# Side-chain preferences at a nanobody interface with a YopX domain-containing protein

The target was a YopX protein domain-containing protein from Bacteroidales, possibly a single domain of it, with the sequence: MANPQEASVKDFDLKKEICFDSIIIKLYDVPTKCKCNRNIVGENEKGELIWQIRDVNPSLDSPFTDIVYVDHEKIIAHNWLGADYYINIRTGIMQIVNRDSRLW

The starting binder was a nanobody (VHH) of 124 residues: QLQLVESGGGLVQAGGSLRLSCTASGRILLMGWFRQGPGKEREFVASIGSTSGSTYYADSVKGRFTISRDNAKNTLYLQMNSLKSEDTAVYYCAKLGLIIIEGSGLTYVSAGVWGKGTRVTVSS

A model of the two together, with the target as the first chain:
């Protein structure tokens, strides 16, 4: 059994990346036998981690499945359960899309 | 204001080589080359990231062209080998605005600032 809280995202296959200015945002493909809701990272040009996406609901298995460029400030991330989040490109801070629901 | 100045273009016989240079007036993290042949739209040639060295090439130039950069000199290079008549174009250096990679393939690239271009003519 894989260690559910210790899987490194860099051990997963890289699915998609968006390079904008000084930031590289990477989406990793999480295998079905692993649980990781933190499968988006932002790196600087040197490959050093700047931010990693917050696990917004640790009780669920809801990895992100896609990232889409919006503008110079943000991307949209789609998770497996169908929720969408704006993600600030430089900080990784999340905000739910098209909802009044709050994220904790 | 960022300025990009290309050099190194000229006339060369098919099968020959040229090395293009592009000097930037400031630091650029994502850089690339585009080209515009006679009567054609401007097309992507190659891109390079700042430190990771990640490079991407149009299929038409893979294996023949090599992009590189010297960050200390704010200079971008394009080594063009095995030149063909189809490579005849004005070559533009550019600051790239956005690059999207899916799997191992480049699916989108845009430029924000362009150089004035350098002409490459490949004779048969």
């Amino acid at each position: 059994m894989a260690n559910p809280q210790e899987a490194s995202v860099k051990d997963f296959d890289l699915k998609k990346e968006i390079c904008f200015d000084s930031i590289i945002i990477k989406l990793y493909d999480v295998p079905t036998k692993c649980k990781c809701n933190r499968n988006i990272v932002g790196e600087n040009e040197k490959g050093e981690l700047i931010w990693q996406i917050r696990d917004v609901n640790p009780s669920l298995d809801s990895p992100f499945t896609d990232i889409v460029y919006v503008d110079h400030e943000k991307i949209i991330a789609h998770n497996w359960l169908g929720a969408d989040y704006y993600i600030n490109i430089r900080t990784g801070i999340m905000q739910i899309v098209n909802r009044d629901s709050r994220l904790w | 204001q960022l300025q990009l100045v290309e050099s190194g273009g000229g006339l060369v016989q098919a099968g020959g080589s040229l090395r293009l240079s592009c000097t930037a007036s400031g630091r650029i993290l994502l850089m690339g080359w585009f080209r515009q042949g006679p009567g054609k739209e401007r097309e992507f040639v190659a891109s390079i990231g700042s430190t990771s060295g990640s490079t991407y090439y149009a299929d038409s130039v893979k294996g023949r062209f090599t992009i590189s950069r010297d960050n200390a000199k704010n200079t971008l290079y394009l080594q063009m080998n095995s030149l063909k008549s189809e490579d005849t174009a004005v070559y533009y250096c550019a600051k790239l605005g956005l690059i999207i990679i899916e799997g191992s393939g480049l699916t989108y690239v845009s430029a924000g600032v362009w150089g004035k271009g350098t002409r490459v003519t490949v004779s048969s």

The site comprised a mostly strand-like stretch of the target from L14 to I24, a loop from E45 to G47, and Y69. The binder's third complementarity-determining region (CDR3) lay along that stretch, with I99, I101 and G103 forming backbone hydrogen bonds to target C19, E17 and K15, respectively. CDR1 lay against target C19, D21, S22 and E45, while CDR2 reached E45 and K46. Residues are numbered sequentially along each chain, without an antibody numbering scheme.

All structures and effects described here were predicted computationally and assessed at the interface, rather than measured. Each candidate was made from the current lead, initially the starting design, and compared with it.

## The CDR3 strand and its flanking loops

The first candidate carried E102→R, replacing a CDR3 glutamate that rested against target K16. It was a far poorer predicted binder and was set aside. The model could not place it reliably on the target, so its contacts were unknown, but repulsion is a plausible cause: the swap put a positive charge where a negative one had faced a lysine.

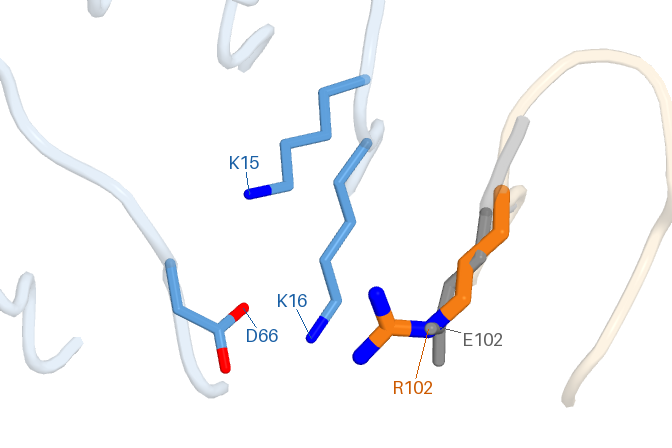
The binder swap E102→R, with the old side chain in gray, the new one in orange and target K15, K16 and D66 in blue. Dashes in these pictures mark polar contacts in a single prediction; the text goes by what most predictions agree on, which may be fewer bonds.

The next candidate combined L30→V, T51→S and I101→S. Binder L30 had touched target C19, T51 had lain against target E45 and K46, and I101 had packed against target E17 while pairing with its backbone. Together the swaps were predicted to be harmful, and none was kept. No dependable binding geometry emerged. Each swap removed nonpolar surface, but the loss could not be assigned to any one of them.

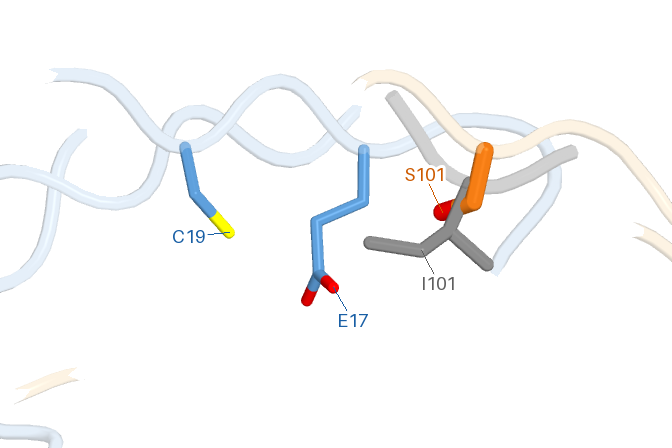
The binder swap I101→S beside target E17 and C19.

L98→N and I99→V altered neighbouring CDR3 residues, of which the leucine had nestled against target F20 and Y69 and the isoleucine had paired with the backbone of target C19. By the model, this candidate was far less likely to bind, and its position on the target was uncertain. A polar amide would be a poor substitute for leucine against aromatic rings, although this pair alone could not separate the two effects.

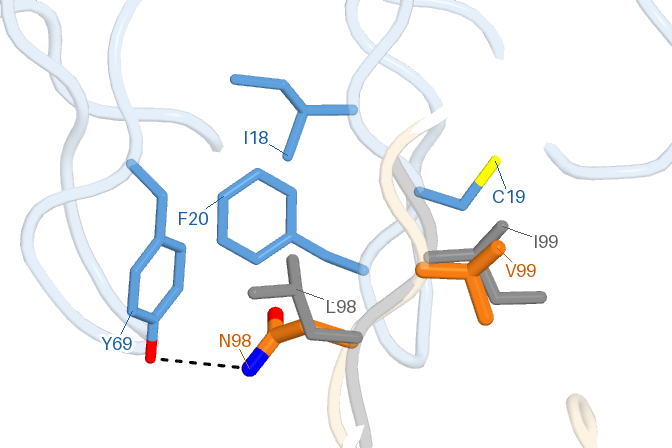
The binder swaps L98→N and I99→V with target I18, C19, F20 and Y69.

Another candidate paired L29→Y with I100→R. In CDR1, L29 had contacted target D21, S22 and E45, while I100 in CDR3 had rested on target K16 and I18. The result was a poorer predicted binder, leaving the starting design as the current lead. Without a trustworthy pose, the cause remained open: tyrosine may have been too bulky, or arginine ill suited to a surface of lysine and isoleucine.

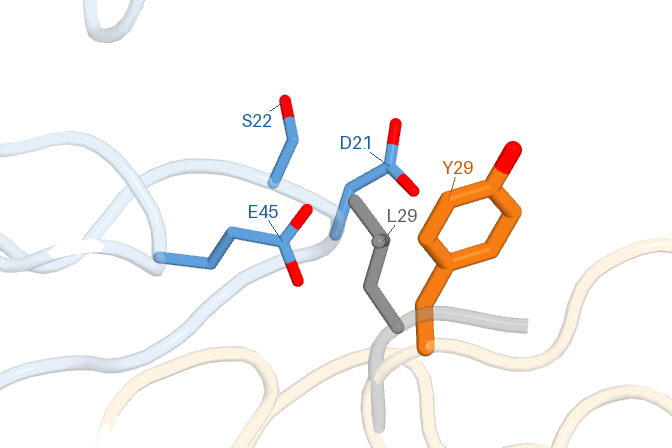
The binder swap L29→Y, laid onto the earlier design's pose, with target D21, S22 and E45.

## CDR2 and the surface around target C19

T51→S was then combined with G97→N. Binder T51 had packed against target E45 and K46, whereas G97 had only grazed target C19, F20 and D21. The pair was predicted to be helpful and became the current lead. S51 now merely brushed the target loop, and N97 touched the same residues as the glycine, just as lightly. These contacts did not explain the gain or show which swap supplied it.

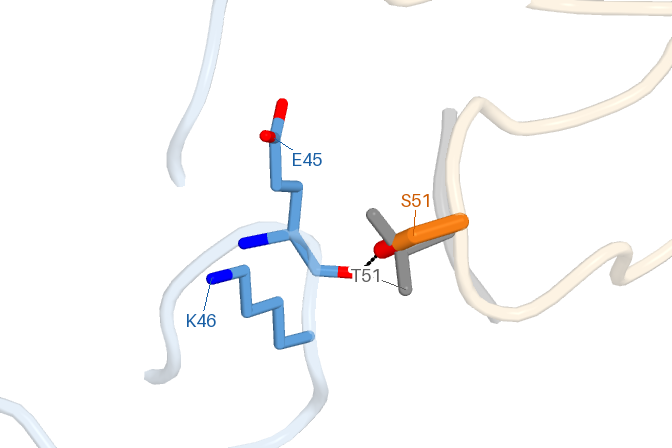
The binder swap T51→S next to target E45 and K46.

G49→I added a side chain at a CDR2 position that had made no consistent contact with the target. This candidate was a far better predicted binder and was carried forward. I49 made only light contact with target C19 and I24. Elsewhere, binder N97 gained a backbone hydrogen bond to target D21, and binder R27 lost a salt bridge to target E45. The isoleucine may have occupied a nonpolar gap or steadied the loops, allowing the backbone pairing to extend.

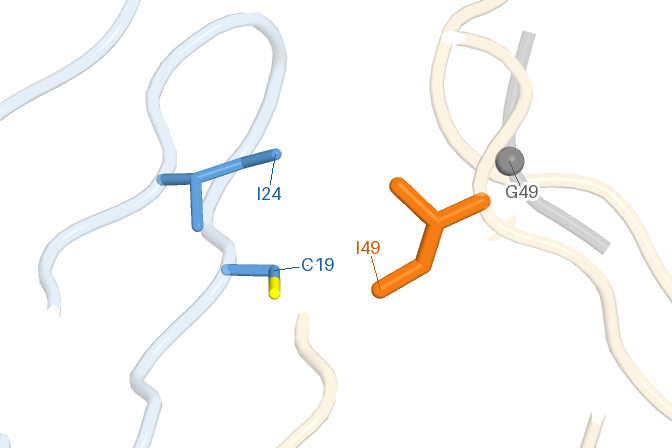
The binder swap G49→I with target C19 and I24.

At the same position, I49→M replaced the isoleucine that skimmed target C19 and I24. The model made this candidate less likely to bind, so isoleucine stayed. Methionine actually packed more fully against both target residues, showing that closer contact was not sufficient. Its flexible chain may have offered less support than the stiffer, β-branched isoleucine, which would also fit the lower standing of glycine.

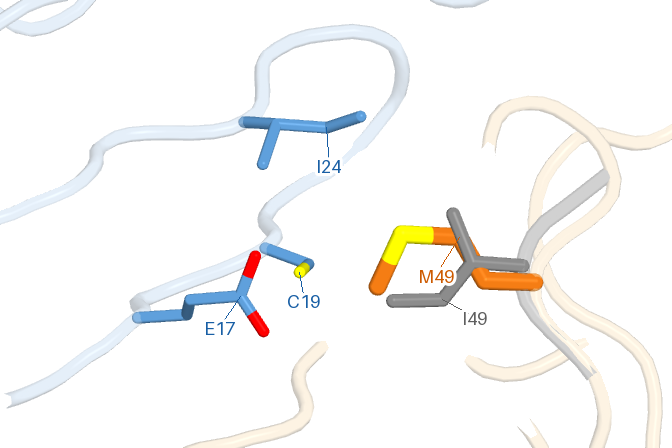
The binder swap I49→M with target E17, C19 and I24.

## Contacts along the target's strand and loops

I101→R changed the CDR3 residue that lay against target E17 and bonded to its backbone. The swap was predicted to be very harmful and was dropped. Yet arginine kept the backbone bond and added a salt bridge to E17. An exposed ion pair often yields little once water is displaced and a long side chain is immobilized, and here it probably failed to repay the lost packing of isoleucine.

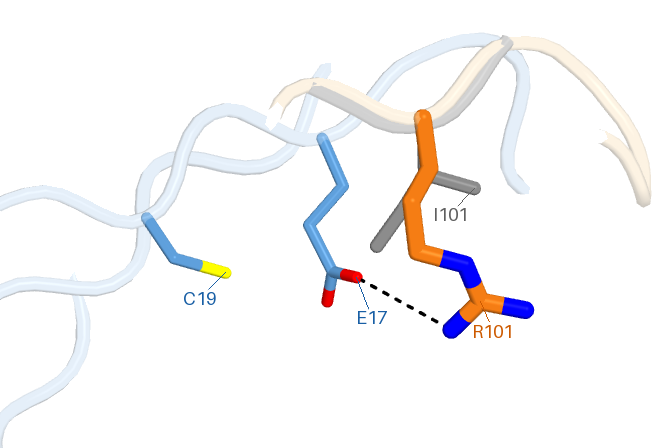
The binder swap I101→R beside target E17 and C19.

L30→V, previously part of a combination, was tried alone, shortening the CDR1 side chain that rested on target C19. It gave a better predicted binder, which became the current lead. Valine retained that contact, and new packing appeared between binder R27 and target E45, binder L29 and target I23, and binder I99 and target C19. The smaller residue may have let its neighbours settle closer. Its earlier appearance in a poorer candidate had thus been little guide to its effect here.

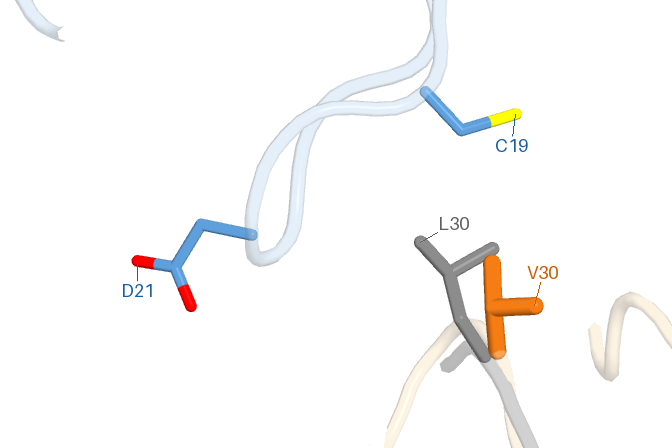
The binder swap L30→V with target C19 and D21.

S50→R, Y56→H and G112→D came together. Binder S50 had made glancing contact with target E45, as had Y56 with target E17, while G112 had no regular partner. The combination was more likely to bind, by the model, and all three swaps were retained. R50 still only brushed target E45, H56 had no persistent contact, and D112 sat near the like charge of target D21. The benefit may have been indirect, since binder R27 regained its salt bridge to target E45, E102 formed one with target K16, and L29 gained packing on target D21. No single swap could be credited.

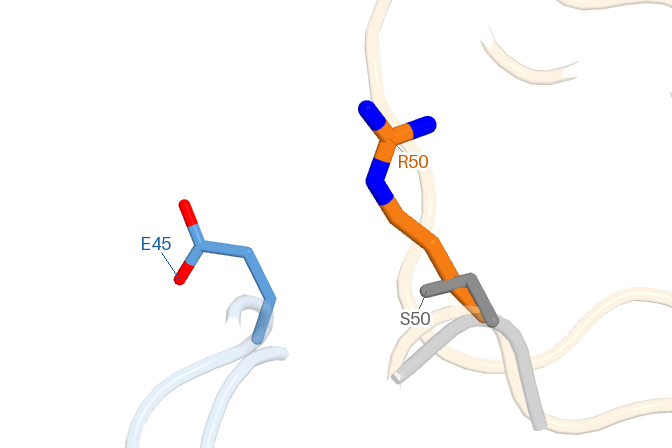
The binder swap S50→R near target E45.

R27→K and E102→D preserved charge while changing shape. Binder R27 had packed and formed a salt bridge with target E45, close to the like charge of target K46, and binder E102 had engaged target K16 in the same two ways. The pair was predicted to be harmless but offered no advantage, and the current lead stood. K27 lost steady contact, D102 kept its packing without the salt bridge, and binder G103 lost its backbone bond to target K15. These peripheral interactions therefore seemed to contribute little on balance.

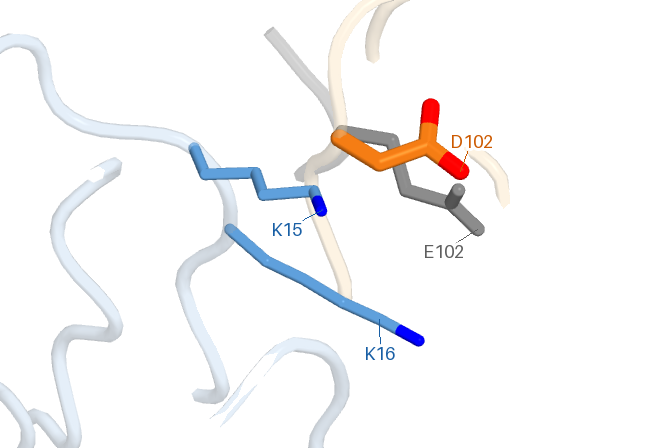
The binder swap E102→D beside target K15 and K16.

S51→R lengthened the CDR2 residue that by now rested against target K46. This was a far poorer predicted binder and was not kept. Arginine contacted target K46 and G47, but binder L29 lost its packing on target I23, and V30 its packing on target C19. A large cation beside a lysine may have shifted the binder enough to loosen CDR1, whereas serine and threonine had both been accommodated.

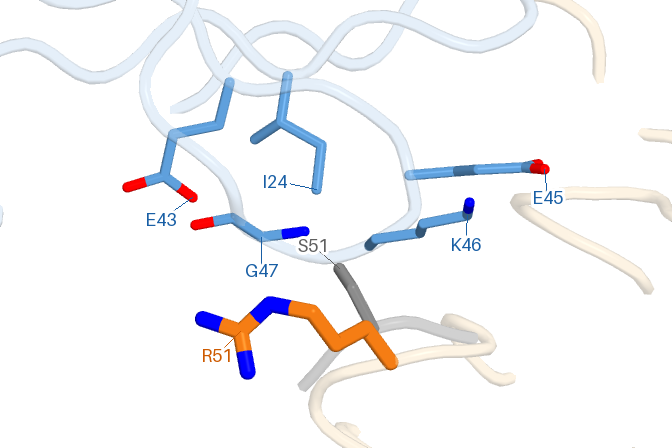
The binder swap S51→R with target I24, E43, E45, K46 and G47.

## Aliphatic side chains of CDR3 and CDR1

I101→S was next made alone, at the binder position that both packed and paired with target E17. The candidate was less likely to bind, by the model, and isoleucine was retained. The backbone hydrogen bond survived, but the packing disappeared. As with arginine, this suggested that the position benefited from a branched nonpolar side chain, which also tends to favor an extended strand.

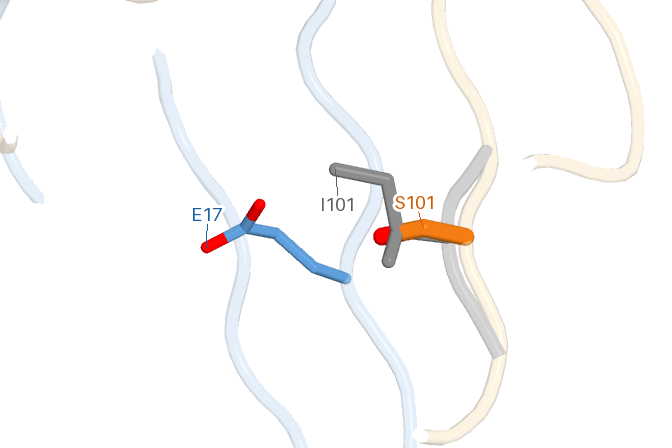
The binder swap I101→S opposite target E17.

A further candidate carried I99→L, I100→L and D112→T. Binder I99 had packed and paired with target C19, I100 had rested on target I18, and D112 had lain near target D21. The set was predicted to be harmful and was discarded. Both leucines kept the earlier contacts, and T112 had no stable partner, removing the like-charge pairing. Binder I49 gained packing on target C19, but L98 lost it on target F20. Altered branching may have disturbed the strand, although the swap at 112 could have contributed.

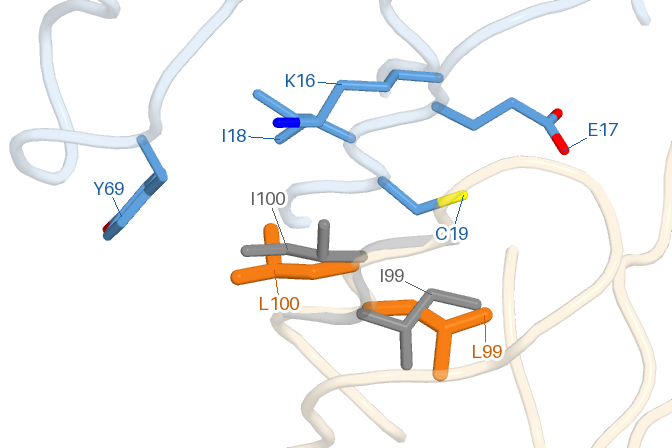
The binder swaps I99→L and I100→L with target K16, E17, I18, C19 and Y69.

I99→V trimmed the binder side chain lying on target C19 at the backbone pairing. It was neither a better nor a poorer predicted binder to any clear degree, and the current lead was unchanged. Valine kept the hydrogen bond and lost the packing, implying that this side-chain contact was dispensable when β-branching remained. It also pointed to L98→N as the likelier source of harm in the earlier pair, though the background had since changed.

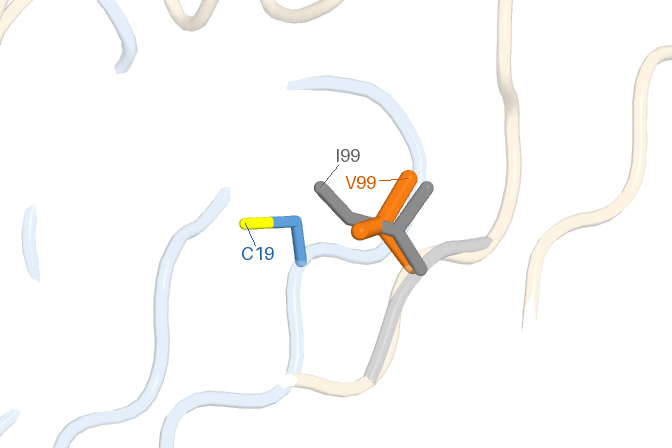
The binder swap I99→V beside target C19.

L29→W enlarged a CDR1 residue that sat among target D21, S22, I23, I24 and E45. By the model, the candidate was far less likely to bind, and leucine stayed. Tryptophan kept those neighbours and also reached target C19, while binder S51 gained a hydrogen bond to the backbone of target E45 and R27 was no longer close to target K46. However, binder V30 lost its packing on target C19, and S51 on target K46. The large ring probably displaced adjacent contacts, consistent with the poorer showing of the candidate that had tyrosine here.

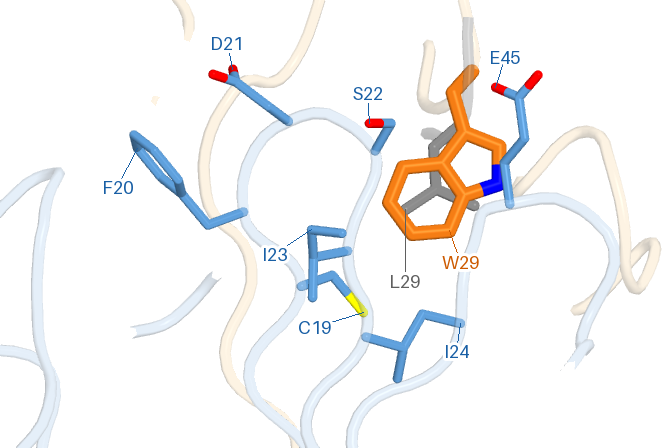
The binder swap L29→W with target C19 through I24 and E45.

## The interface as a whole

The best design carried L30→V, G49→I, S50→R, T51→S, Y56→H, G97→N and G112→D. It was a far better predicted binder than the start, with a confidently modelled interface, and had the sequence: QLQLVESGGGLVQAGGSLRLSCTASGRILVMGWFRQGPGKEREFVASIIRSSGSTHYADSVKGRFTISRDNAKNTLYLQMNSLKSEDTAVYYCAKLNLIIIEGSGLTYVSADVWGKGTRVTVSS

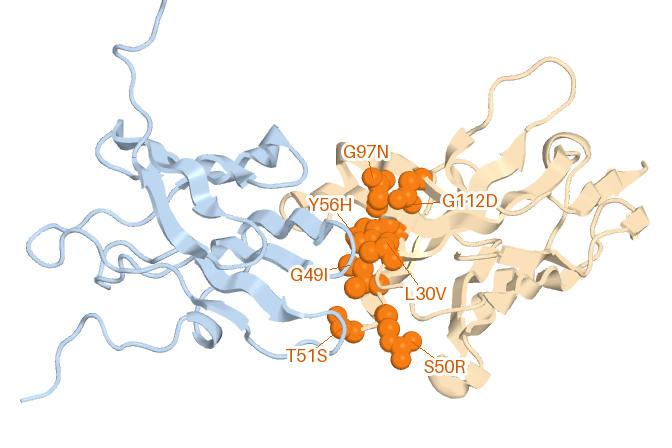
The whole final complex, with the target in pale blue, the binder in pale orange and the side chains that differ from the start as orange spheres.

The predictions favored a binder whose CDR3 paired with the target backbone, through N97 to D21, I99 to C19, I101 to E17 and G103 to K15, with binder K95 adding a salt bridge to target D21. Nonpolar side chains accompanied this pairing: leucine at 98 against target F20 and Y69, isoleucine or valine at 99, and isoleucine at 100 and 101. The evidence at 98 and 100 came only from combined swaps. An acidic residue suited binder position 102, opposite target K16, even without a salt bridge.

Around the strand, the model preferred compact binder residues: leucine at 29 against the target's D21 to I24 segment, valine at 30 and especially isoleucine at 49 near target C19, and a small residue at 51 beside target K46. It disfavored arginine at 51, 101 and 102, serine at 101, glycine or methionine at 49, a bulky ring at 29 and, probably, a polar residue at 98. Overall, the predictions favored preserving the backbone pairing and its close aliphatic packing over adding contacts with long side chains that could disturb them.